Antibody Fv designs against a bacterial aminomethyltransferase C-terminal domain-containing protein

Target sequence: MQGVQMAGKRLPLPGTKVYVEGREVGEVSSGVFSPMLDCGIAFAFVDSSIPLGTPCTLELRGRHEPATIVSKRFLKKAKS

Starting Fv, heavy chain (HC) and light chain (LC), each numbered sequentially: VH: EVQLQESGPSLVKPSQTLSLTCSVTGVSISSYFLNWIRKFPGNKFEYMGYIFSSGGAYYNPSLKSRISFTRDTSKNQFYLKLNSVTTEDTATYYCAIGAAYIWGAGTTVTVSS VL: DVVMTQSPVSLPVSLGDQASISCRSSQSLVYYNGVNYLHWFLQKPGQSPKLLIYKGSNRASGVPDRFSGSGSGTDFTFKISRVEAEDLGVYFCFQYMSDPYTFGGGTKLEIK

Modelled complex:
């Protein structure tokens, strides 16, 4: 399990697909807004071969929303 | 050895619907972006859009009212429909997978009465 | 849309010459961790585009080392160290950072 930091404020729902380079690499398990980062953040199951810091996108309502793969630890800090 | 091949009509009359098929071998389409791209005369490309692995689609806003994409994962094929064509839609049409990593051979479509 | 500006439009060369093609984007293509969302393609007459350089500087499988890509952000350069006859065709830069994805106008590499 890793984290996803959205570029924007939209919250990904559980089941939202995560893509790198046009390939599905994972799926969101839970999402929440971070007031500290002023953006959406999520926990996600992501292919373990994908490095932290990798740019990704999430499918939200048929649109391609930019995000970044981040560590679970970073995400836990940002949630508070 | 991933291969993509476009198929469909080479000539379509104005106001008709253009329908194209992309047939894929060597990889399952189920987990990739499935793209349609066209090249106009004069070396101008337009990225028409793509299908997500979920089955949802992104359409280039310039085409949104006229275009639709579908797929059939059991046949490993995906499809383009472009409604109400004009001579401005004359182009070579390509399918591609992923972030445009692998392309089909292309099919030339002429819109003419 | 992100505008991709390629120069020159036509590049006449002698075999064995170096060739250099410029591509500029209207917005930055570099994202988190320094990755550039830019490809370079070659399209030979009658063929589909072939990926040569991905992510700004990485040679695709089977691409000779005489081909290279460099640059970051908004300014990118594609080079051929020694042009061979099979290198003739039209070269395109391509961005996949922002929807809709967009291409440069092309550079025709031809023998003078």
């Amino acid at each position: 399990m890793q984290g996803v930091q959205m570029a924007g404020k939209r919250l990904p729902l559980p089941g939202t697909k995560v893509y790198v380079e046009g390939r599905e690499v994972g799926e969101v398990s839970s999402g929440v807004f971070s007031p500290m980062l002023d953006c959406g953040i999520a926990f996600a199951f992501v292919d373990s071969s994908i490095p932290l810091g990798t740019p990704c996108t999430l499918e939200l309502r048929g649109r391609h929303e930019p995000a970044t793969i981040v560590s679970k630890r970073f995400l836990k800090k940002a949630k508070s | 050895e991933v291969q993509l091949q476009e198929s469909g009509p080479s000539l379509v009359k104005p106001s008709q619907t253009l329908s194209l098929t992309c047939s894929v071998t060597g990889v399952s389409i189920s987990s990739y972006f499935l793209n349609w791209i066209r090249k106009f005369p004069g070396n101008k490309f337009e990225y028409m859009g793509y299908i997500f692995s979920s089955g949802g689609a992104y359409y280039n806003p310039s085409l949104k009212s006229r275009i639709s994409f579908t797929r059939d994962t059991s046949k490993n094929q995906f499809y383009l429909k472009l409604n109400s064509v004009t001579t401005e839609d004359t182009a070579t049409y390509y399918c591609a997978i992923g972030a445009a990593y692998i392309w089909g051979a292309g099919t030339t479509v002429t819109v003419s009465s | 849309d992100v505008v991709m500006t390629q120069s020159p439009v036509s590049l006449p060369v002698s075999l064995g010459d170096q060739a250099s093609i410029s591509c500029r984007s209207s917005q930055s293509l570099v994202y988190y961790n320094g990755v550039n969302y830019l490809h370079w393609f070659l399209q030979k007459p009658g063929q589909s585009p072939k990926l040569l350089i991905y992510k700004g500087s990485n040679r695709a499988s089977g691409v000779p080392d005489r081909f290279s890509g460099s640059g970051s952000g908004t300014d990118f350069t594609f080079k051929i160290s020694r042009v061979e006859a099979e290198d003739l065709g039209v070269y395109f830069c391509f961005q996949y950072m922002s929807d809709p994805y967009t291409f440069g106008g092309g550079t025709k590499l031809e023998i003078k």

All structures here are computer models, and every effect on binding is predicted from them rather than measured.

Design 1. HC Phe33 to Tyr is combined with LC Asp99 to Arg. In CDR-H1, Phe33 rests against target Tyr19, Gly22 and His64 and shares a backbone hydrogen bond with Gly22; Asp99, in CDR-L3, grazes His64. This binder is predicted to underperform its parent, the starting Fv. No reliable complex emerges, and either the added hydroxyl or the reversed charge could be responsible.

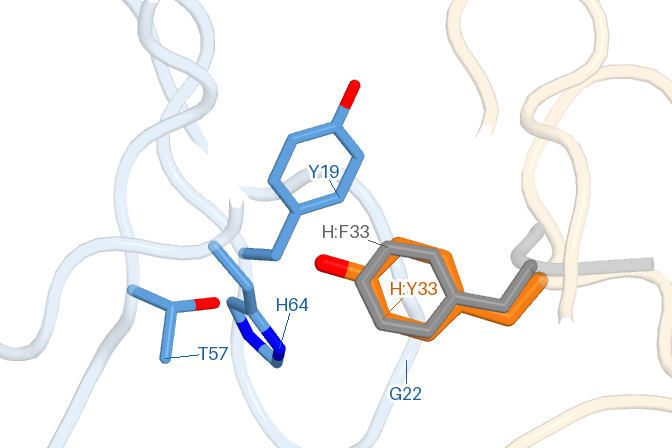
HC Phe33 to Tyr, overlaid on the parent's pose near target Tyr19, Gly22 and His64, with the old side chain gray, the new one orange and target residues blue. Dashes in these pictures mark polar contacts in a single prediction; the text counts only contacts that most of the models share.

Design 2. HC Phe52 to Leu accompanies LC Asp99 to His. The Phe52 ring, in CDR-H2, lies against target Tyr19, Glu59, Gly62, Arg63 and His64, while Asp99 sits at the edge of His64. Interaction with the target is expected to be disfavoured. The binding mode is uncertain, leaving the effects of the lost ring and the lost acid unresolved.

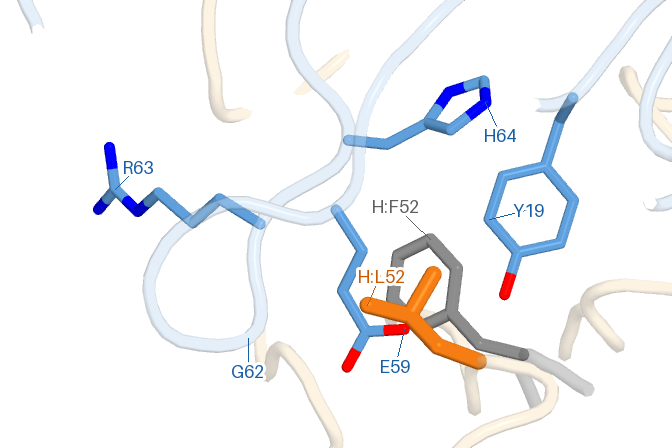
HC Phe52 to Leu beside target Tyr19, Glu59, Gly62, Arg63 and His64.

Design 3. The replacements are HC Ala57 to Val and LC Tyr96 to Asp. Ala57 only brushes target Gly62, whereas Tyr96, in CDR-L3, contacts and hydrogen-bonds to target Glu21. The computed consequence for complex formation is a loss, with no dependable pose. Putting an acid beside Glu21 plausibly causes repulsion, although Val57 may contribute too.

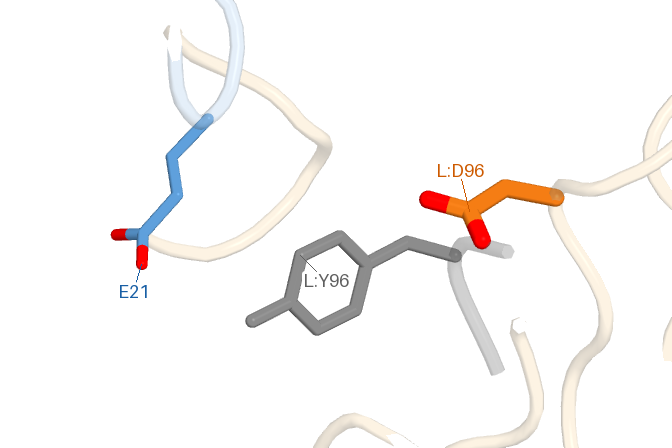
LC Tyr96 to Asp beside target Glu21.

Design 4. HC Ser31 to Gly is paired with HC Phe33 to Leu. These residues make backbone hydrogen bonds to target Glu24 and Gly22 respectively, and Phe33 also touches Tyr19 and His64. The binder is predicted to fall short of the parent and cannot be placed with confidence. Glycine may loosen CDR-H1, or leucine may fit poorly.

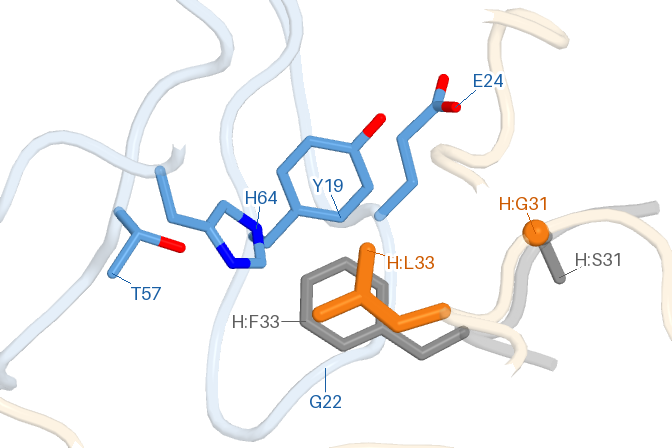
HC Ser31 to Gly and HC Phe33 to Leu with target Tyr19, Gly22, Glu24 and His64.

Design 5. HC Phe52 to Tyr adds a hydroxyl to the ring that meets target Tyr19, Glu59 and Gly62 through His64. Modelled interaction is disfavoured under this variant. Its pose is unresolved, but a longer side chain may lack room here.

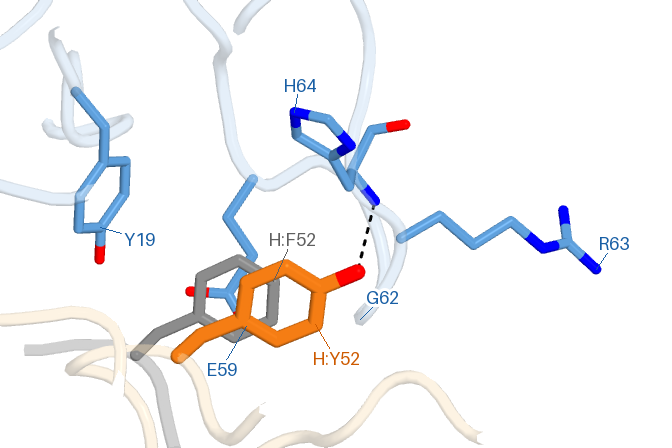
HC Phe52 to Tyr among target Tyr19, Glu59, Gly62, Arg63 and His64.

Design 6. HC Ser53 to Asn alters a CDR-H2 residue that nestles against target Tyr19 and Glu24 and hydrogen-bonds to both. The predicted effect on complex formation is a loss. No trustworthy arrangement is found; perhaps an amide is too large to reproduce the close bonding of the serine hydroxyl.

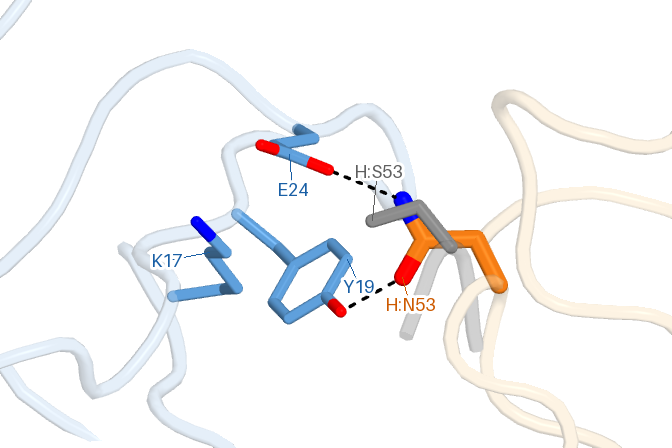
HC Ser53 to Asn near target Lys17, Tyr19 and Glu24.

Design 7. HC Ser53 to Val comes with HC Gly56 to Arg. Ser53 bonds to target Tyr19 and Glu24, and Gly56 skims target Glu59. The binder is expected to do worse than the parent, and its placement is unclear. Valine lacks the hydroxyl and arginine adds considerable bulk, so either could disturb CDR-H2.

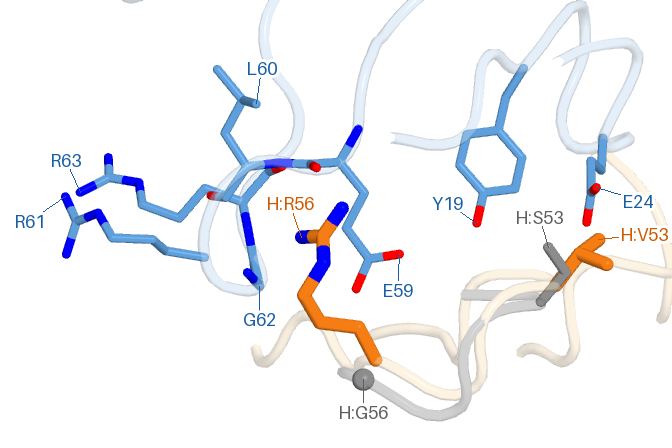
HC Ser53 to Val and HC Gly56 to Arg, overlaid on the parent's pose near target Tyr19, Glu24, Glu59 and Arg63.

Design 8. LC Asn33 to Met changes a CDR-L1 residue that touches target Gly53 and hydrogen-bonds to its backbone. Predicted interaction is essentially unaffected, and the parent is retained. The asparagine bond may be dispensable, though the model leaves methionine's contacts uncertain.

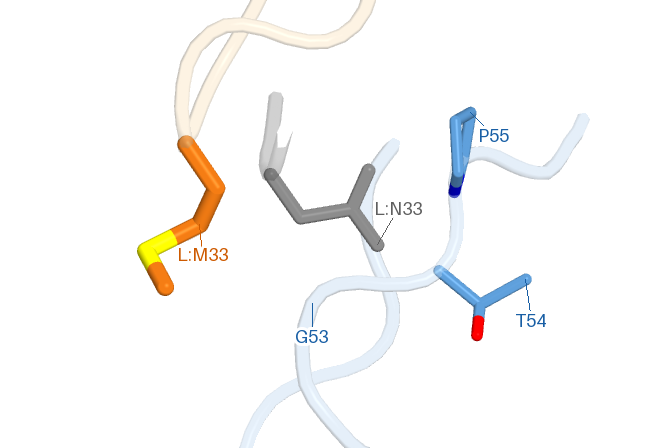
LC Asn33 to Met near target Gly53, Thr54 and Pro55.

Design 9. HC Ser31 to Lys is made together with LC Tyr31 to His. Ser31 has a backbone hydrogen bond with target Glu24, and Tyr31, in CDR-L1, lies on target Pro55, Pro66 and Ala67. The computed result is a gain in complex formation, and this becomes the parent. Lys31 keeps the backbone bond and adds packing and a salt bridge with Glu24. His31 retains Pro55 and bonds to the Ala67 backbone, while neighbouring LC Tyr32 gains contact with target Ala7 and bonds to the backbones of Gln5 and Thr68. Charge pairing and a reseated CDR-L1 may both help; their shares cannot be separated.

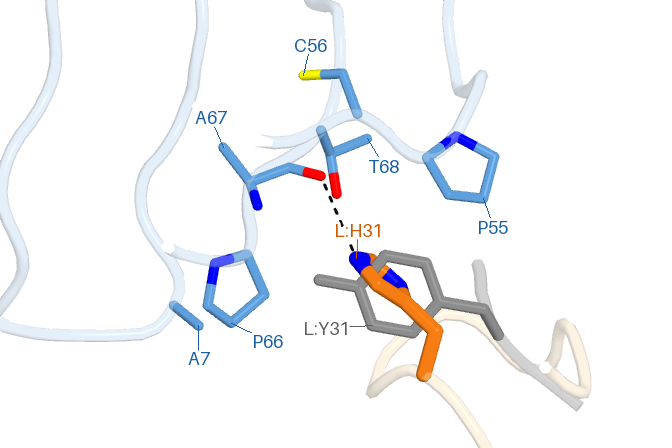
LC Tyr31 to His with target Ala7, Pro55, Pro66, Ala67 and Thr68.

Design 10. HC Phe52 to Leu is now combined with LC Asp99 to Leu. In this parent Phe52 contacts target Tyr19, Glu59, Gly62 and Arg63, and Asp99 just reaches His64. The binder is predicted to underperform the parent by a wide margin. No convincing complex forms in the model. Leucine side chains offer no polar partners to this charged region, but the pairing obscures which replacement matters more.

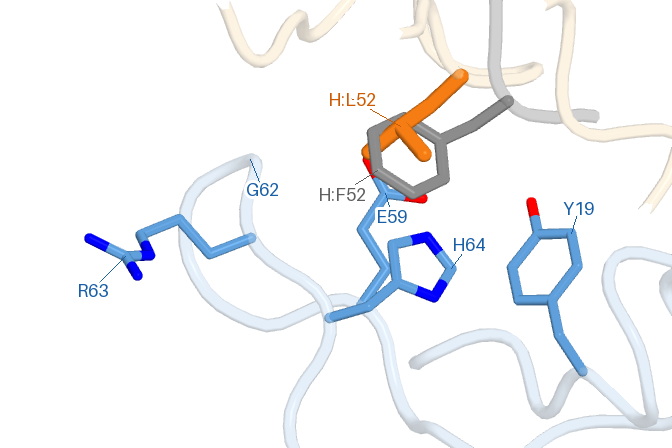
HC Phe52 to Leu against target Tyr19, Glu59, Gly62, Arg63 and His64.

Design 11. LC Asp99 to Glu lengthens the acid that lightly touches target His64. Interaction is expected to be disfavoured. Glu99 nevertheless forms a salt bridge with target Arg63, so the contacts do not explain the result. A new ion pair does not guarantee better predicted binding.

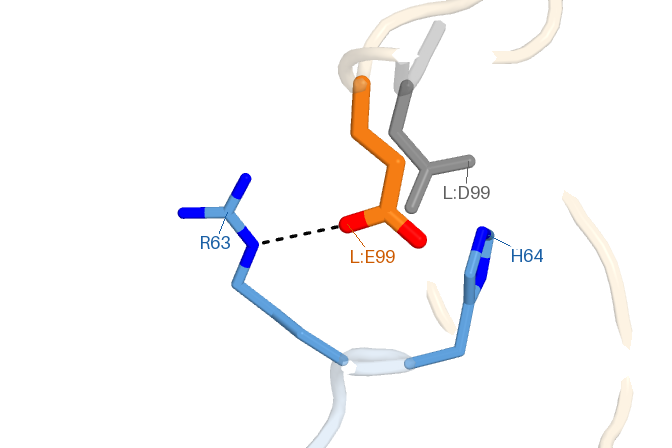
LC Asp99 to Glu beside target Arg63 and His64.

Design 12. HC Lys31 to Asp reverses the charge of the residue that holds target Glu24 through packing, a salt bridge and a backbone bond. The predicted consequence is a large loss, and the pose becomes unreliable. Two facing carboxylates probably repel, which supports a preference for positive over negative charge here.

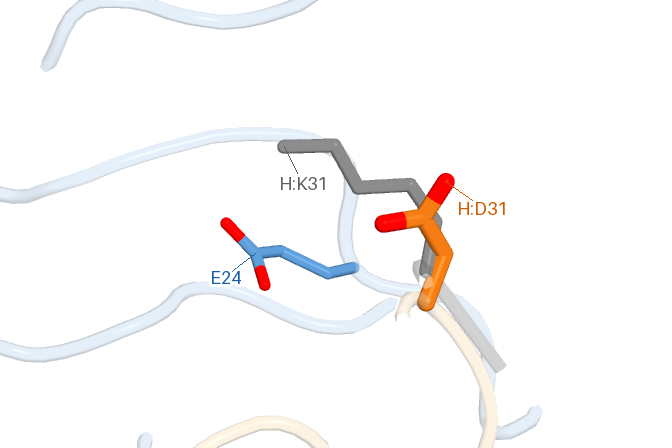
HC Lys31 to Asp next to target Glu24.

Design 13. HC Ala99 to Ser adds a hydroxyl in CDR-H3, where alanine touches target Glu21 and shares a backbone hydrogen bond with it. The binder is predicted to perform like the parent, which stays in place. Ser99 preserves both contacts and bonds to the target Gly22 backbone. LC His31 picks up target Pro66 but loses its Ala67 bond, and LC Tyr32 loses a bond to Thr68, so the changes may cancel.

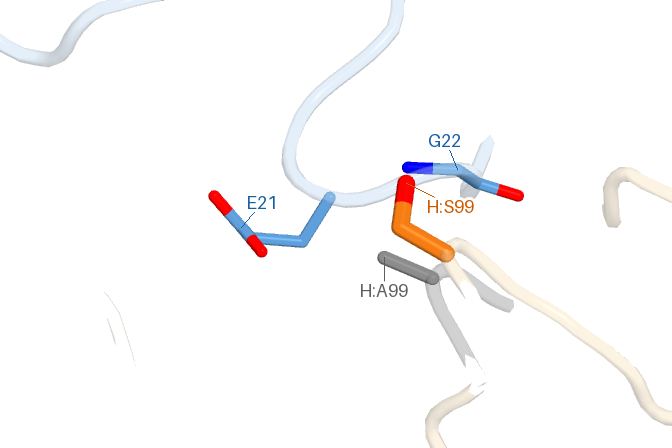
HC Ala99 to Ser with target Glu21 and Gly22.

Design 14. HC Phe33 to Val shrinks the side chain resting on target Tyr19 and Gly22, at a position that also bonds to the Gly22 backbone. Modelled interaction is strongly favoured, making this the new parent. Val33 keeps all of these contacts. Salt bridges appear from LC Lys55 to target Glu21 and from LC Asp99 to target Arg63, while HC Ser53 loses some packing on Tyr19 and Glu24. A compact, β-branched residue may let the Fv settle so that these charges meet, in a way the longer leucine of design 4 might not.

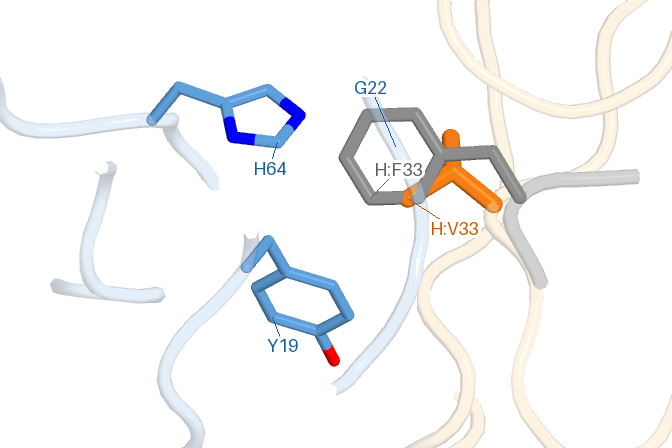
HC Phe33 to Val near target Tyr19, Gly22 and His64.

Design 15. LC Asp99 to Leu is tried alone, at a position now salt-bridged to target Arg63. The computed effect on complex formation is a large loss, with no well-defined pose. Leucine cannot pair with arginine, and since glutamate also fares worse in design 11, both the charge and the short reach of aspartate appear to matter.

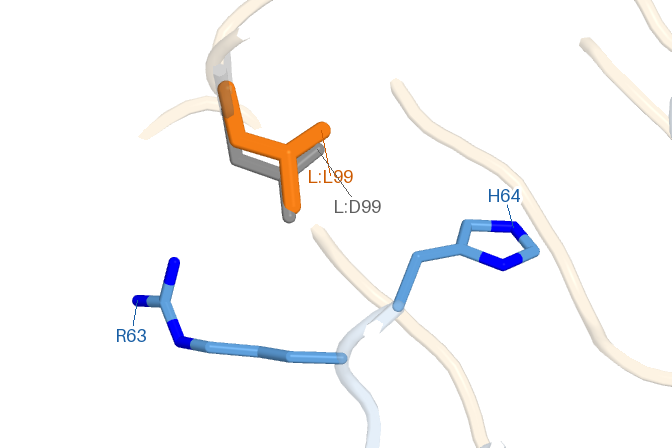
LC Asp99 to Leu beside target Arg63 and His64.

Design 16. HC Ser54 to Ile is joined by LC Tyr37 to Asn. Ser54, in CDR-H2, hydrogen-bonds to target Glu59; Tyr37, in CDR-L1, has only slight contact with target Pro55 and Cys56. The binder is predicted to fall far below the parent, and its docking is uncertain. Isoleucine would put hydrocarbon beside a carboxylate, though losing the tyrosine could also unsettle its loop.

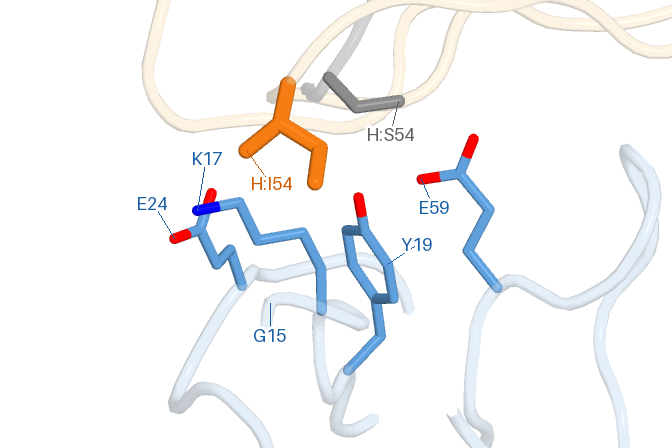
HC Ser54 to Ile, overlaid on the parent's pose near target Lys17, Tyr19, Glu24 and Glu59.

Design 17. HC Phe52 to Asn substitutes a small amide for the ring lying on target Tyr19, Glu59, Gly62, Arg63 and His64. Interaction is expected to be favoured, and this design is carried forward as the parent. Asn52 packs against Glu59 and hydrogen-bonds to Glu59, His64 and the Gly62 backbone. HC Tyr50 gains a bond to the His64 backbone, and LC His31 trades its Ala67 bond for contact with Pro66. The site seems to reward short-range polar bonding, which leucine cannot supply and tyrosine is probably too long to achieve.

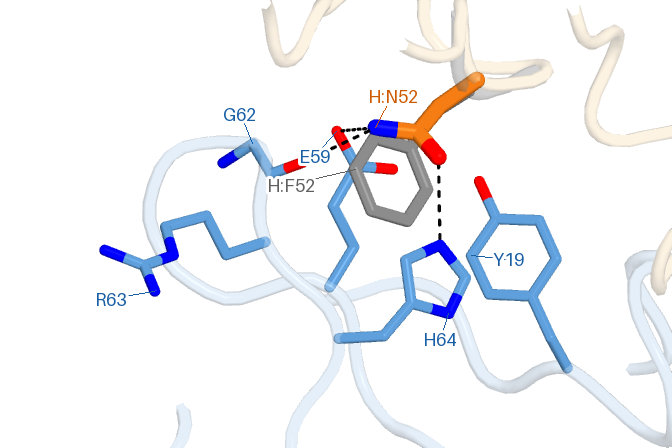
HC Phe52 to Asn among target Tyr19, Glu59, Gly62, Arg63 and His64.

Design 18. HC Tyr32 to Asn is paired with HC Val33 to His. Tyr32 leans on target Arg23, and Val33 touches Tyr19 and Gly22, with a backbone bond to the latter. The predicted consequence for complex formation is a loss. Asn32 scarcely reaches Gly22 and Arg23. His33 keeps valine's contacts and bonds to target Glu59, as HC Tyr50 now does, with its His64 bond shifting off the backbone. HC Asn52 loses its Glu59 packing and its Gly62 bond. Reduced contact with Arg23 or a disturbed CDR-H2 network could account for the result.

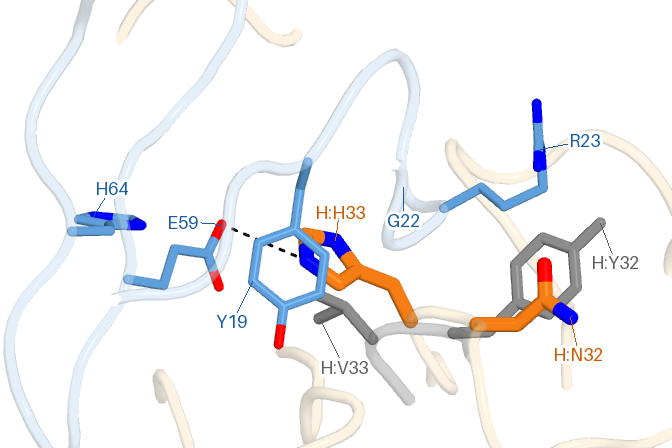
HC Tyr32 to Asn and HC Val33 to His with target Tyr19, Gly22, Arg23, Glu59 and His64.

Design 17 is the best overall. It carries HC Ser31 to Lys, HC Phe33 to Val, HC Phe52 to Asn and LC Tyr31 to His, has a confidently modelled interface, and is predicted to bind far better than the starting Fv.

Final sequence: VH: EVQLQESGPSLVKPSQTLSLTCSVTGVSISKYVLNWIRKFPGNKFEYMGYINSSGGAYYNPSLKSRISFTRDTSKNQFYLKLNSVTTEDTATYYCAIGAAYIWGAGTTVTVSS VL: DVVMTQSPVSLPVSLGDQASISCRSSQSLVHYNGVNYLHWFLQKPGQSPKLLIYKGSNRASGVPDRFSGSGSGTDFTFKISRVEAEDLGVYFCFQYMSDPYTFGGGTKLEIK

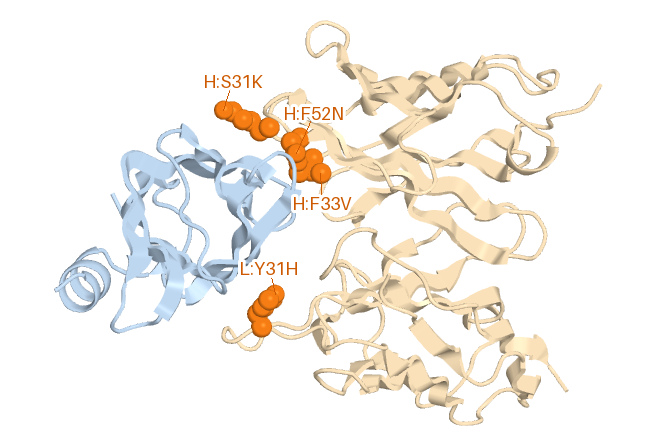
The whole final complex, with the target pale blue, the binder pale orange and side chains that differ from the start as orange spheres.

Along target Tyr19 to Glu24, the predictions favour backbone pairing supported by complementary side chains. HC Lys31, Val33 and Ala99 bond to the backbones of Glu24, Gly22 and Glu21 respectively. HC 31 suits a positive charge, HC 33 a compact hydrophobe, and HC 99 alanine or serine. HC Tyr32 covers target Arg23, and the small hydroxyl of HC Ser53 bridges Tyr19 and Glu24. Target Glu21 is held by HC Tyr101, LC Tyr96 and LC Lys55.

Around target Glu59 to His64, the predictions favour short polar residues: asparagine at HC 52, serine at HC 54 and aspartate at LC 99, flanked by HC Tyr50 on His64 and HC Tyr58 on Arg63. In CDR-L1, LC His31 and Tyr32 cover target Gln5 to Ala7, Pro66 and Thr68, while LC 33 appears more tolerant.

The clearest things to avoid are an acid at HC 31, larger residues at HC 52 or 53, a return to phenylalanine at HC 33, and a hydrophobic or longer residue at LC 99. On evidence from paired replacements only, the predictions also discourage an acid at LC 96, a hydrophobe at HC 54 and loss of the ring at HC 32.